Designing a minibinder for an NADPH-dependent FMN reductase-like domain-containing protein

Our target was an NADPH-dependent FMN reductase-like domain-containing protein: MPAPYSIVALVGSLRKESFTLKIANALAKLAPASLRIDVTMLNGLSFFNQDLEANPPADWLALRDKLKASNGVLVLTPEYNRSIPGVLKNAIDVASRPYGHSSFLGKPVGIISNSPSPLGGVAAAKHLQNIMPGISGPIMGQPEIYLNHVSDAFGDNGELVKDSLKAVLQQYLEAFAVFVAKQNG

We started from this minibinder: GLDIEALDKGDSYADILDVLKKSLEDASKGKAKVEVEYEEKDGKIDWIYIKIYFKKDGKIKEDRSFYLFLNSNSEELREALKEFLRINFPDF

Structure prediction before any mutation:
């Protein structure tokens, strides 16, 4: 049986009760057998500072190594001020450096946003679509997924209980699995 | 371009979504064909799927698709769709 493609799911929230984390956990549980999703929290990631590049903090190196070892990346973001949260931008800054050595290089990327705003974080998702082509492999262009406030989709233990969201996430993961396989041969 | 305020004229979910489809197709001057699917649950829009086909020389050359998971009443739906249009089609 072939080993699954490894996927790093970057969670754009530090909050343990965030819907972004709950969506990430649901994706990991719904993943087809061809994918293994590592839900990667960004807590404790030192802020990017170019003065540190000669002697990078261990937390930078750990994130970079995890991304380099992966076959693809899911970027999961809430929306703050019509953009991505600072913690997610910092992770991208850290992992895209040093120049010419992006840890995202060649990696297929998927984007899912969520927000209580009217259109589920569309502005944050668009900013990622502007950012990632400069530093990664191809971005899966469809389906685009924007999730409005999904509080009724999760039970008391954070498990996904809403069949319609489950179906949407499963369809997304099926498309992403094909996309990743195509990119990785 | 787009008449975003036309979305205020639809009363039912189906009417609002028909206005969305028509507005995009009209603003594209026949270069886009729009399909919309949706599901209601408990009196609210549960999700929307929007597929937009872009034509060149009478043939579909590219498409874009969107899943909008809204859990919205009609007022929330109108506001979500106005934002969708502003963000995704600012030049229409």
């Amino acid at each position: 049986m072939p080993a699954p493609y490894s996927i790093v799911a970057l969670v754009g929230s530090l909050r343990k009760e965030s819907f972004t984390l709950k969506i990430a956990n649901a994706l990991a549980k719904l993943a087809p057998a061809s994918l293994r999703i590592d839900v990667t929290m960004l807590n404790g990631l030192s802020f990017f500072n170019q003065d540190l590049e000669a002697n990078p903090p261990a937390d930078w190196l750990a994130l970079r190594d995890k991304l380099k070892a992966s076959n693809g990346v899911l970027v999961l973001t809430p929306e703050y001020n019509r953009s991505i949260p600072g913690v997610l931008k910092n992770a991208i800054d850290v992992a895209s450096r040093p120049y010419g050595h992006s840890s995202f290089l060649g990696k297929p990327v998927g984007i899912i946003s969520n927000s209580p705003s009217p259109l589920g974080g569309v502005a944050a998702a668009k900013h990622l679509q502007n950012i990632m082509p400069g530093i990664s492999g191809p971005i899966m262009g469809q389906p685009e997924i924007y999730l409005n406030h999904v509080s009724d989709a999760f039970g008391d233990n954070g498990e996904l209980v809403k069949d319609s969201l489950k179906a949407v996430l499963q369809q997304y993961l099926e498309a992403f699995a094909v996309f990743v396989a195509k990119q990785n041969g | 371009g787009l008449d975003i305020e036309a979305l205020d004229k639809g009363d039912s979910y189906a009417d609002i979504l028909d206005v969305l489809k028509k507005s995009l197709e009209d603003a594209s001057k026949g270069k886009a064909k729009v399909e919309v699917e949706y599901e209601e649950k408990d009196g609210k829009i549960d999700w929307i799927y929007i597929k937009i086909y872009f034509k060149k020389d009478g043939k579909i050359k590219e498409d874009r698709s969107f899943y909008l998971f809204l859990n919205s009443n009609s007022e929330e739906l109108r506001e979500a769709l106005k934002e969708f249009l502003r963000i995704n089609f600012p030049d229409f």

Every structure here was predicted, and every binding outcome was computed from those structures rather than measured.

The first candidate carried Phe69Tyr, on the binder's third strand. Phe69 paired its backbone with target Tyr146 and Asn148 and nestled among Leu147, Val150, Lys162, Ser164 and Leu165. Our model estimated that the change boosted binding, making this the current lead. Tyrosine kept those contacts and added a hydrogen bond to target Lys162, which probably helped.

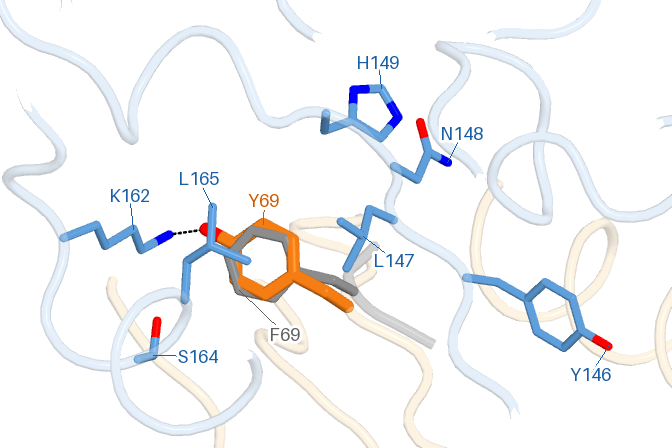
Phe69Tyr, with the old side chain gray, the new one orange, and target residues including Leu147 and Lys162 blue. Dashes in these pictures mark polar contacts in a single prediction; a bond that most other predictions lack is treated as absent in the text.

Next came Asp63Lys with Tyr67Pro. Asp63 hydrogen-bonded to target Gln142, while Tyr67 paired with the backbone of target Glu144 and Tyr146 and touched Pro143, Val168 and Gln171. The pair compromised predicted affinity. Lys63 only grazed the target, and Pro67 kept just target Pro143. Proline lacks a backbone amide hydrogen, so broken strand pairing is a likely cause, though neither change was tested alone.

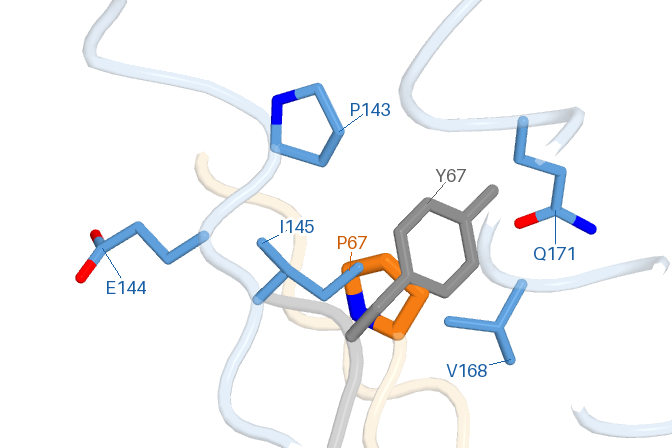
Tyr67Pro beside target Pro143, Glu144 and Gln171.

Another candidate combined Leu68Gln and Glu83Asp. Both old residues touched target Leu119, with Leu68 also reaching target Tyr146 and Glu83 target Val122. With both applied, binding was expected to weaken sharply. The binder could not be placed reliably, leaving no contacts to interpret.

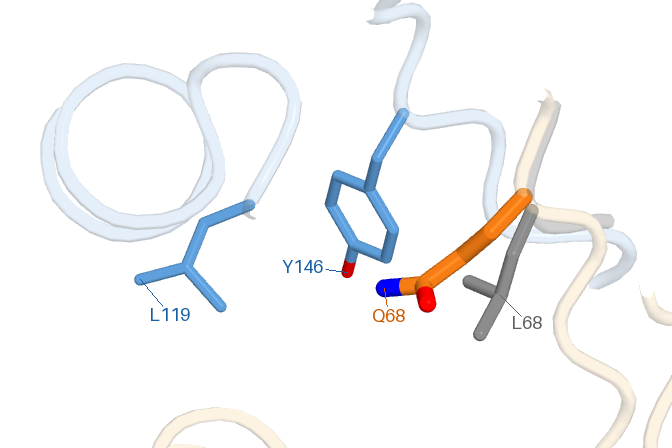
Leu68Gln beside target Leu119 and Tyr146.

Ile87Leu altered the binder's third helix where it rested on target Val122 and Lys126. In our computational screen, it was predicted to weaken binding. Leucine touched target Leu119, Val122 and Ala123 but left Lys126, and binder Leu68 lost target Leu119. The different branching may have disturbed the packing.

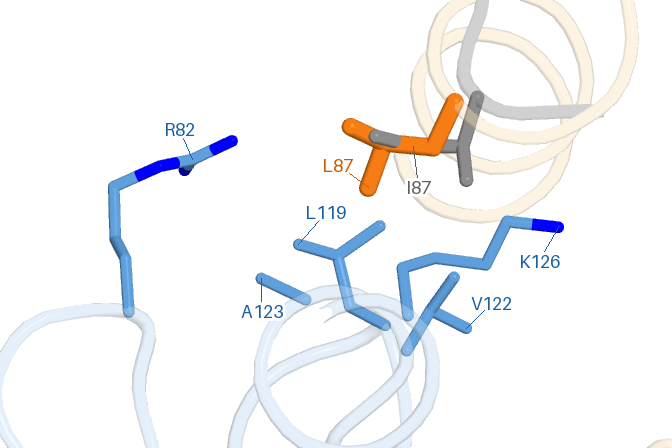
Ile87Leu beside target Leu119, Val122 and Lys126.

Tyr69Glu replaced the ring lying against target Leu147, Val150 and Leu165. This binder was predicted to bind less avidly than the current lead. Glutamate formed a salt bridge with target Lys162, but lost Val150 and Leu165 and sat near the negatively charged Asp152. Those costs probably outweighed the bridge.

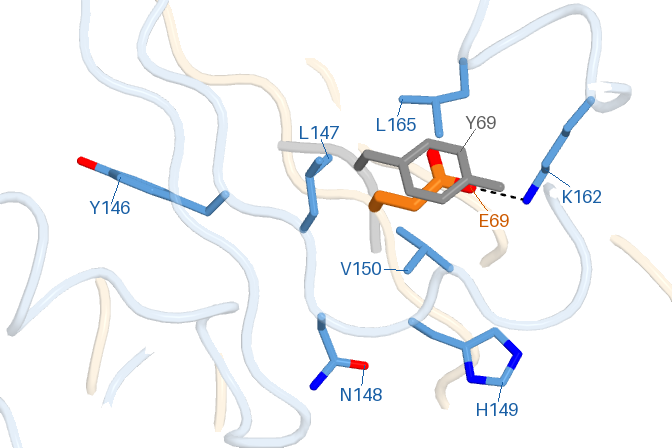
Tyr69Glu beside target Val150, Lys162 and Leu165.

Consider Glu79Pro with Ala80Ser, at two helix positions touching target Pro118. Together they worsened predicted binding. Ser80 hydrogen-bonded to that residue's backbone, while Pro79 scarcely reached it. Proline may have strained the helix, but we cannot separate the two effects.

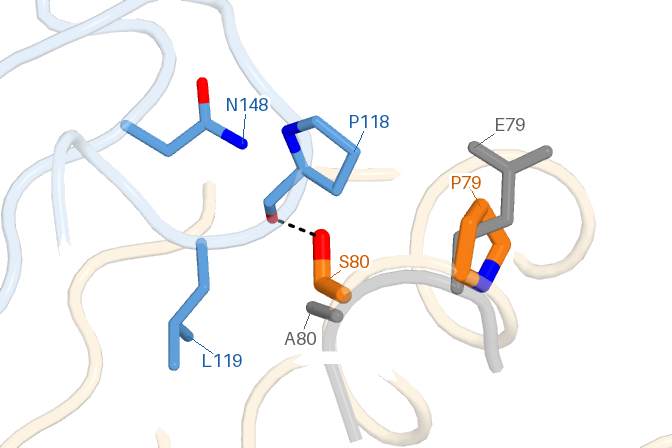
Glu79Pro and Ala80Ser beside target Pro118 and Leu119.

Tyr67His exchanged the ring that met target Pro143, Val168 and Gln171. Our model estimated that it greatly diminished binding. Histidine kept the strand pairing and the hydrogen bond to target Gln171, so its contacts hardly explain the drop. Perhaps this site prefers something more hydrophobic.

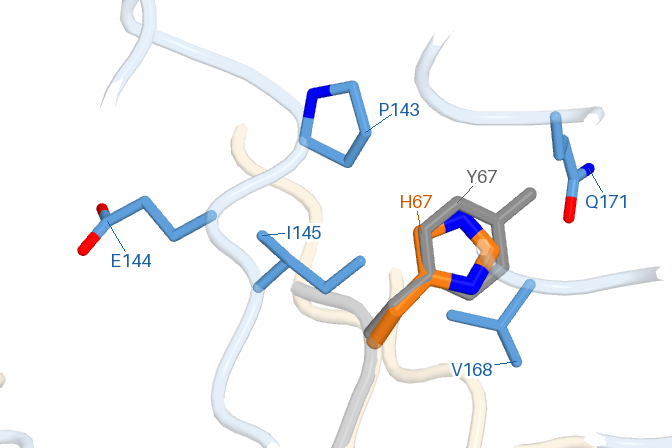
Tyr67His beside target Pro143, Ile145 and Gln171.

Glu79Ile returned to the helix contact with target Pro118. The change left predicted affinity about the same and was not kept. Isoleucine leaned on the same proline, suggesting that charge mattered little here.

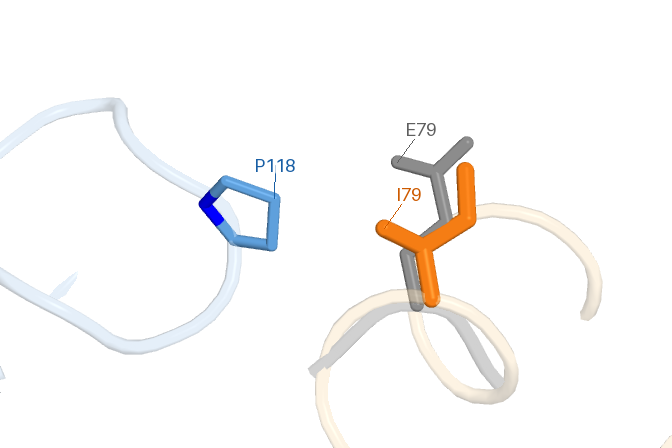
Glu79Ile beside target Pro118.

Trp47Ser, on the binder's second strand, replaced a large ring touching target Val168. With it applied, binding was expected to strengthen greatly, and this became the current lead. Serine itself made little contact, but binder Tyr49 now touched target Val168 and hydrogen-bonded to Gln171, both interactions that binder Tyr67 gave up. Removing bulk probably let the neighbors settle better against the target's helix.

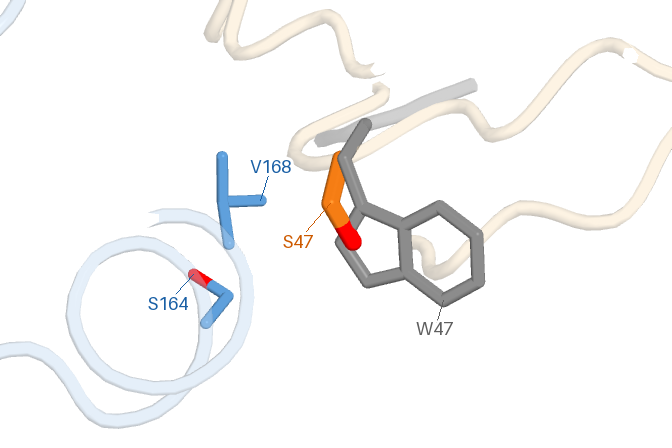
Trp47Ser beside target Ser164 and Val168.

Arg64Glu reversed a charge on the third strand, where arginine formed a salt bridge with target Glu144 while lying near Lys126. Our screen predicted much weaker binding. Glutamate touched only target Gln142, and binder Leu70 and Asn71 lost backbone hydrogen bonds to target His149. Repulsion from target Glu144 is a plausible cause.

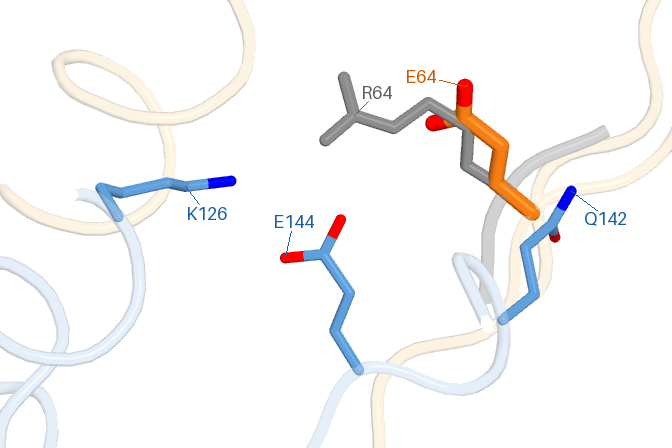
Arg64Glu beside target Lys126, Gln142 and Glu144.

Then came Tyr67Met with Glu83Tyr. Tyr67 now lay against target Pro143, Ile145, Gln171 and Tyr172, and Glu83 against target Leu119 and Val122. This binder was expected to bind less avidly than the current lead. Methionine traded target Ile145 for Val168, and the new tyrosine added target Pro118 and a hydrogen bond to Arg82. However, the binder's loop lost backbone bonds to target His149, which may have offset those gains.

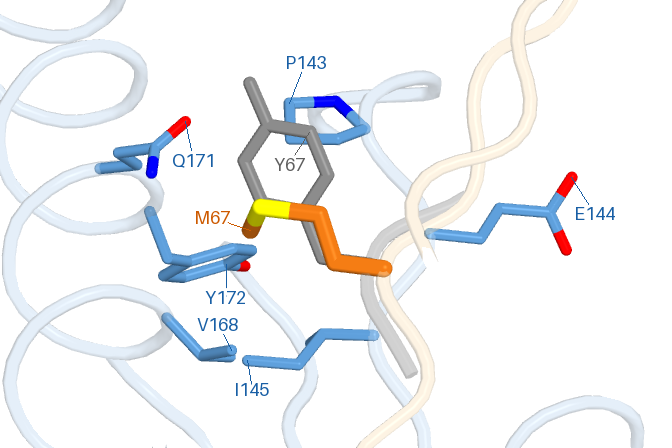
Tyr67Met beside target Ile145, Val168 and Tyr172.

Now consider Tyr67Leu with Ile87Tyr, replacing the ring by target Pro143 and Ile145 and the isoleucine on target Val122 and Lys126. The pair improved predicted binding, and both joined the current lead. Leu67 preserved the old ring's contacts, while Tyr87 kept target Val122 and Lys126 and added Ala123 and a hydrogen bond to Arg82. That longer reach may have helped, though neither change can take the credit alone.

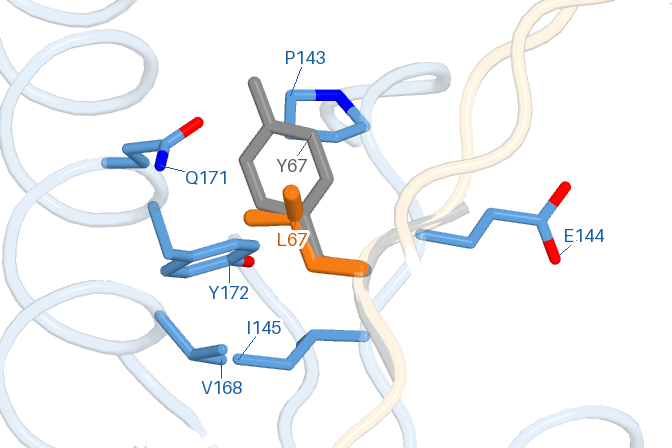
Tyr67Leu beside target Pro143, Ile145 and Tyr172.

Ser65Asn altered a strand residue that hydrogen-bonded to target Gln142, touched Pro143 and paired with Glu144. Our model estimated essentially unchanged binding, so serine stayed. Asparagine made the same contacts, suggesting that either small polar residue could serve.

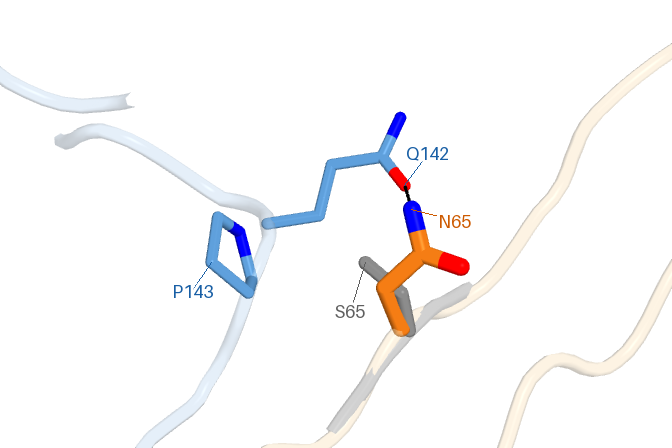
Ser65Asn beside target Gln142 and Pro143.

Asp63Lys appeared next with Tyr69Ala. Asp63 by now only brushed target Gln142, while Tyr69 touched target Val150, Ser164 and Leu165. The changes compromised predicted affinity. Lysine gained contact with target Gln142, and alanine kept the strand pairing, but its side chain reached only target Leu147. Losing the ring's packing seems the likelier cause.

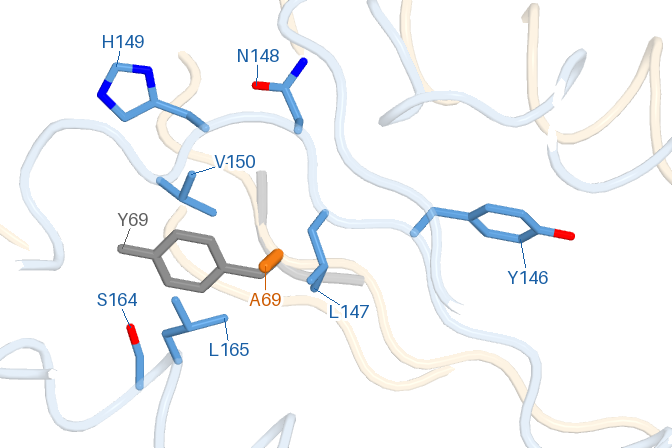
Tyr69Ala beside target Leu147, Val150 and Leu165.

Asp63Ser with Leu70Asn changed that same aspartate near target Gln142, plus a loop residue whose backbone bonded to target His149. With both applied, binding was expected to weaken. Ser63 gained a backbone bond to target Gln142, but binder Asn70 and Ser72 no longer bonded to target His149. A loosened loop could account for the result.

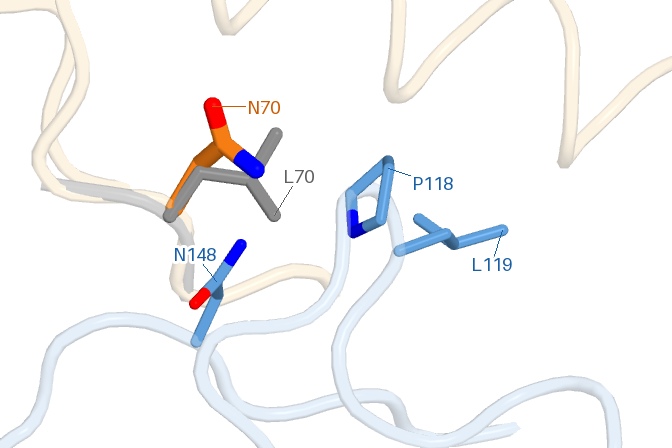
Leu70Asn beside target Pro118, Leu119 and Asn148.

Phe66Met replaced a ring on the third strand that rested against target Glu144. In our screen, it was predicted to weaken binding greatly. Methionine kept that contact, so the reason is unclear. Binder Tyr49 lost target Val168 and binder Ala80 lost target Pro118, hinting that the ring had supported the binder's shape.

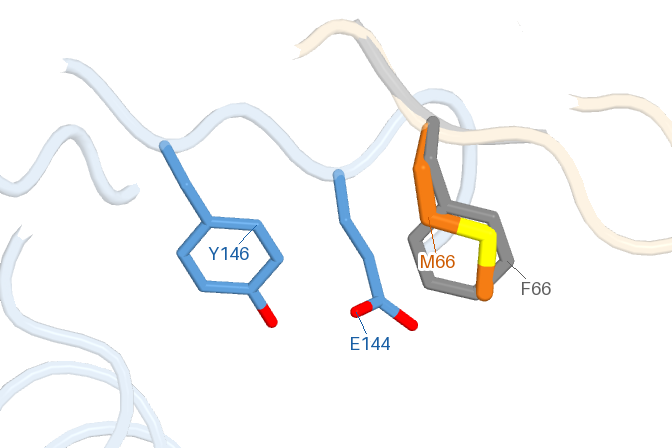
Phe66Met beside target Glu144 and Tyr146.

Arg64Lys revisited the arginine bridging to target Glu144. This binder was predicted to bind about as avidly as the current lead, so arginine stayed. Lysine lost the bridge and merely skimmed target Gln142, suggesting that avoiding a negative charge mattered more than the bridge itself.

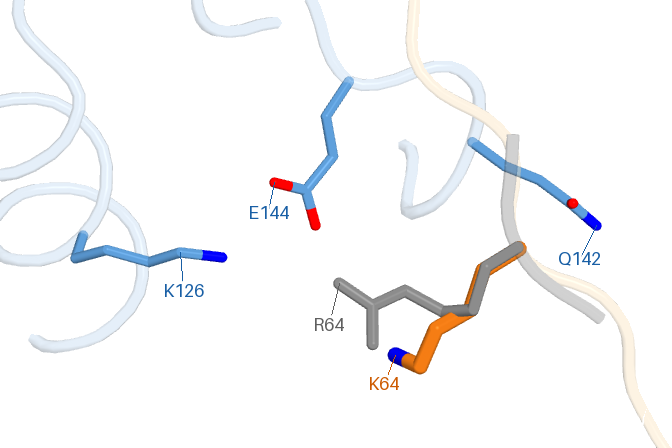
Arg64Lys beside target Lys126, Gln142 and Glu144.

The best design carried Trp47Ser, Tyr67Leu, Phe69Tyr and Ile87Tyr, and was predicted to bind far better than the start: GLDIEALDKGDSYADILDVLKKSLEDASKGKAKVEVEYEEKDGKIDSIYIKIYFKKDGKIKEDRSFLLYLNSNSEELREALKEFLRYNFPDF

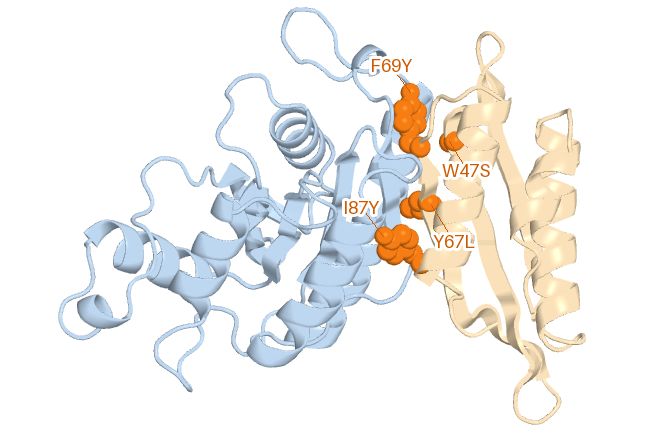
The final complex, with the target pale blue, the binder pale orange and the changed side chains as orange spheres.

So what does this target want? The predictions favored a binder strand whose positions 65, 67 and 69 pair with the backbone of target Glu144, Tyr146 and Asn148. Along that strand they favored arginine or lysine at 64, a small polar residue at 65, phenylalanine at 66, leucine or tyrosine at 67, and tyrosine at 69. Nearby, they favored a small residue at binder position 47, with binder Tyr49 reaching the target's helix, and a loop holding target His149. Tyrosine at binder position 87, reaching target Arg82 and Lys126, was favored alongside binder Leu67.

The predictions argued against glutamate at binder positions 64 or 69, histidine at 67, methionine at 66 and leucine at 87. Less certainly, because they came in paired changes, they also argued against proline at 67 or 79, alanine at 69, and polar replacements for the leucines at 68 and 70.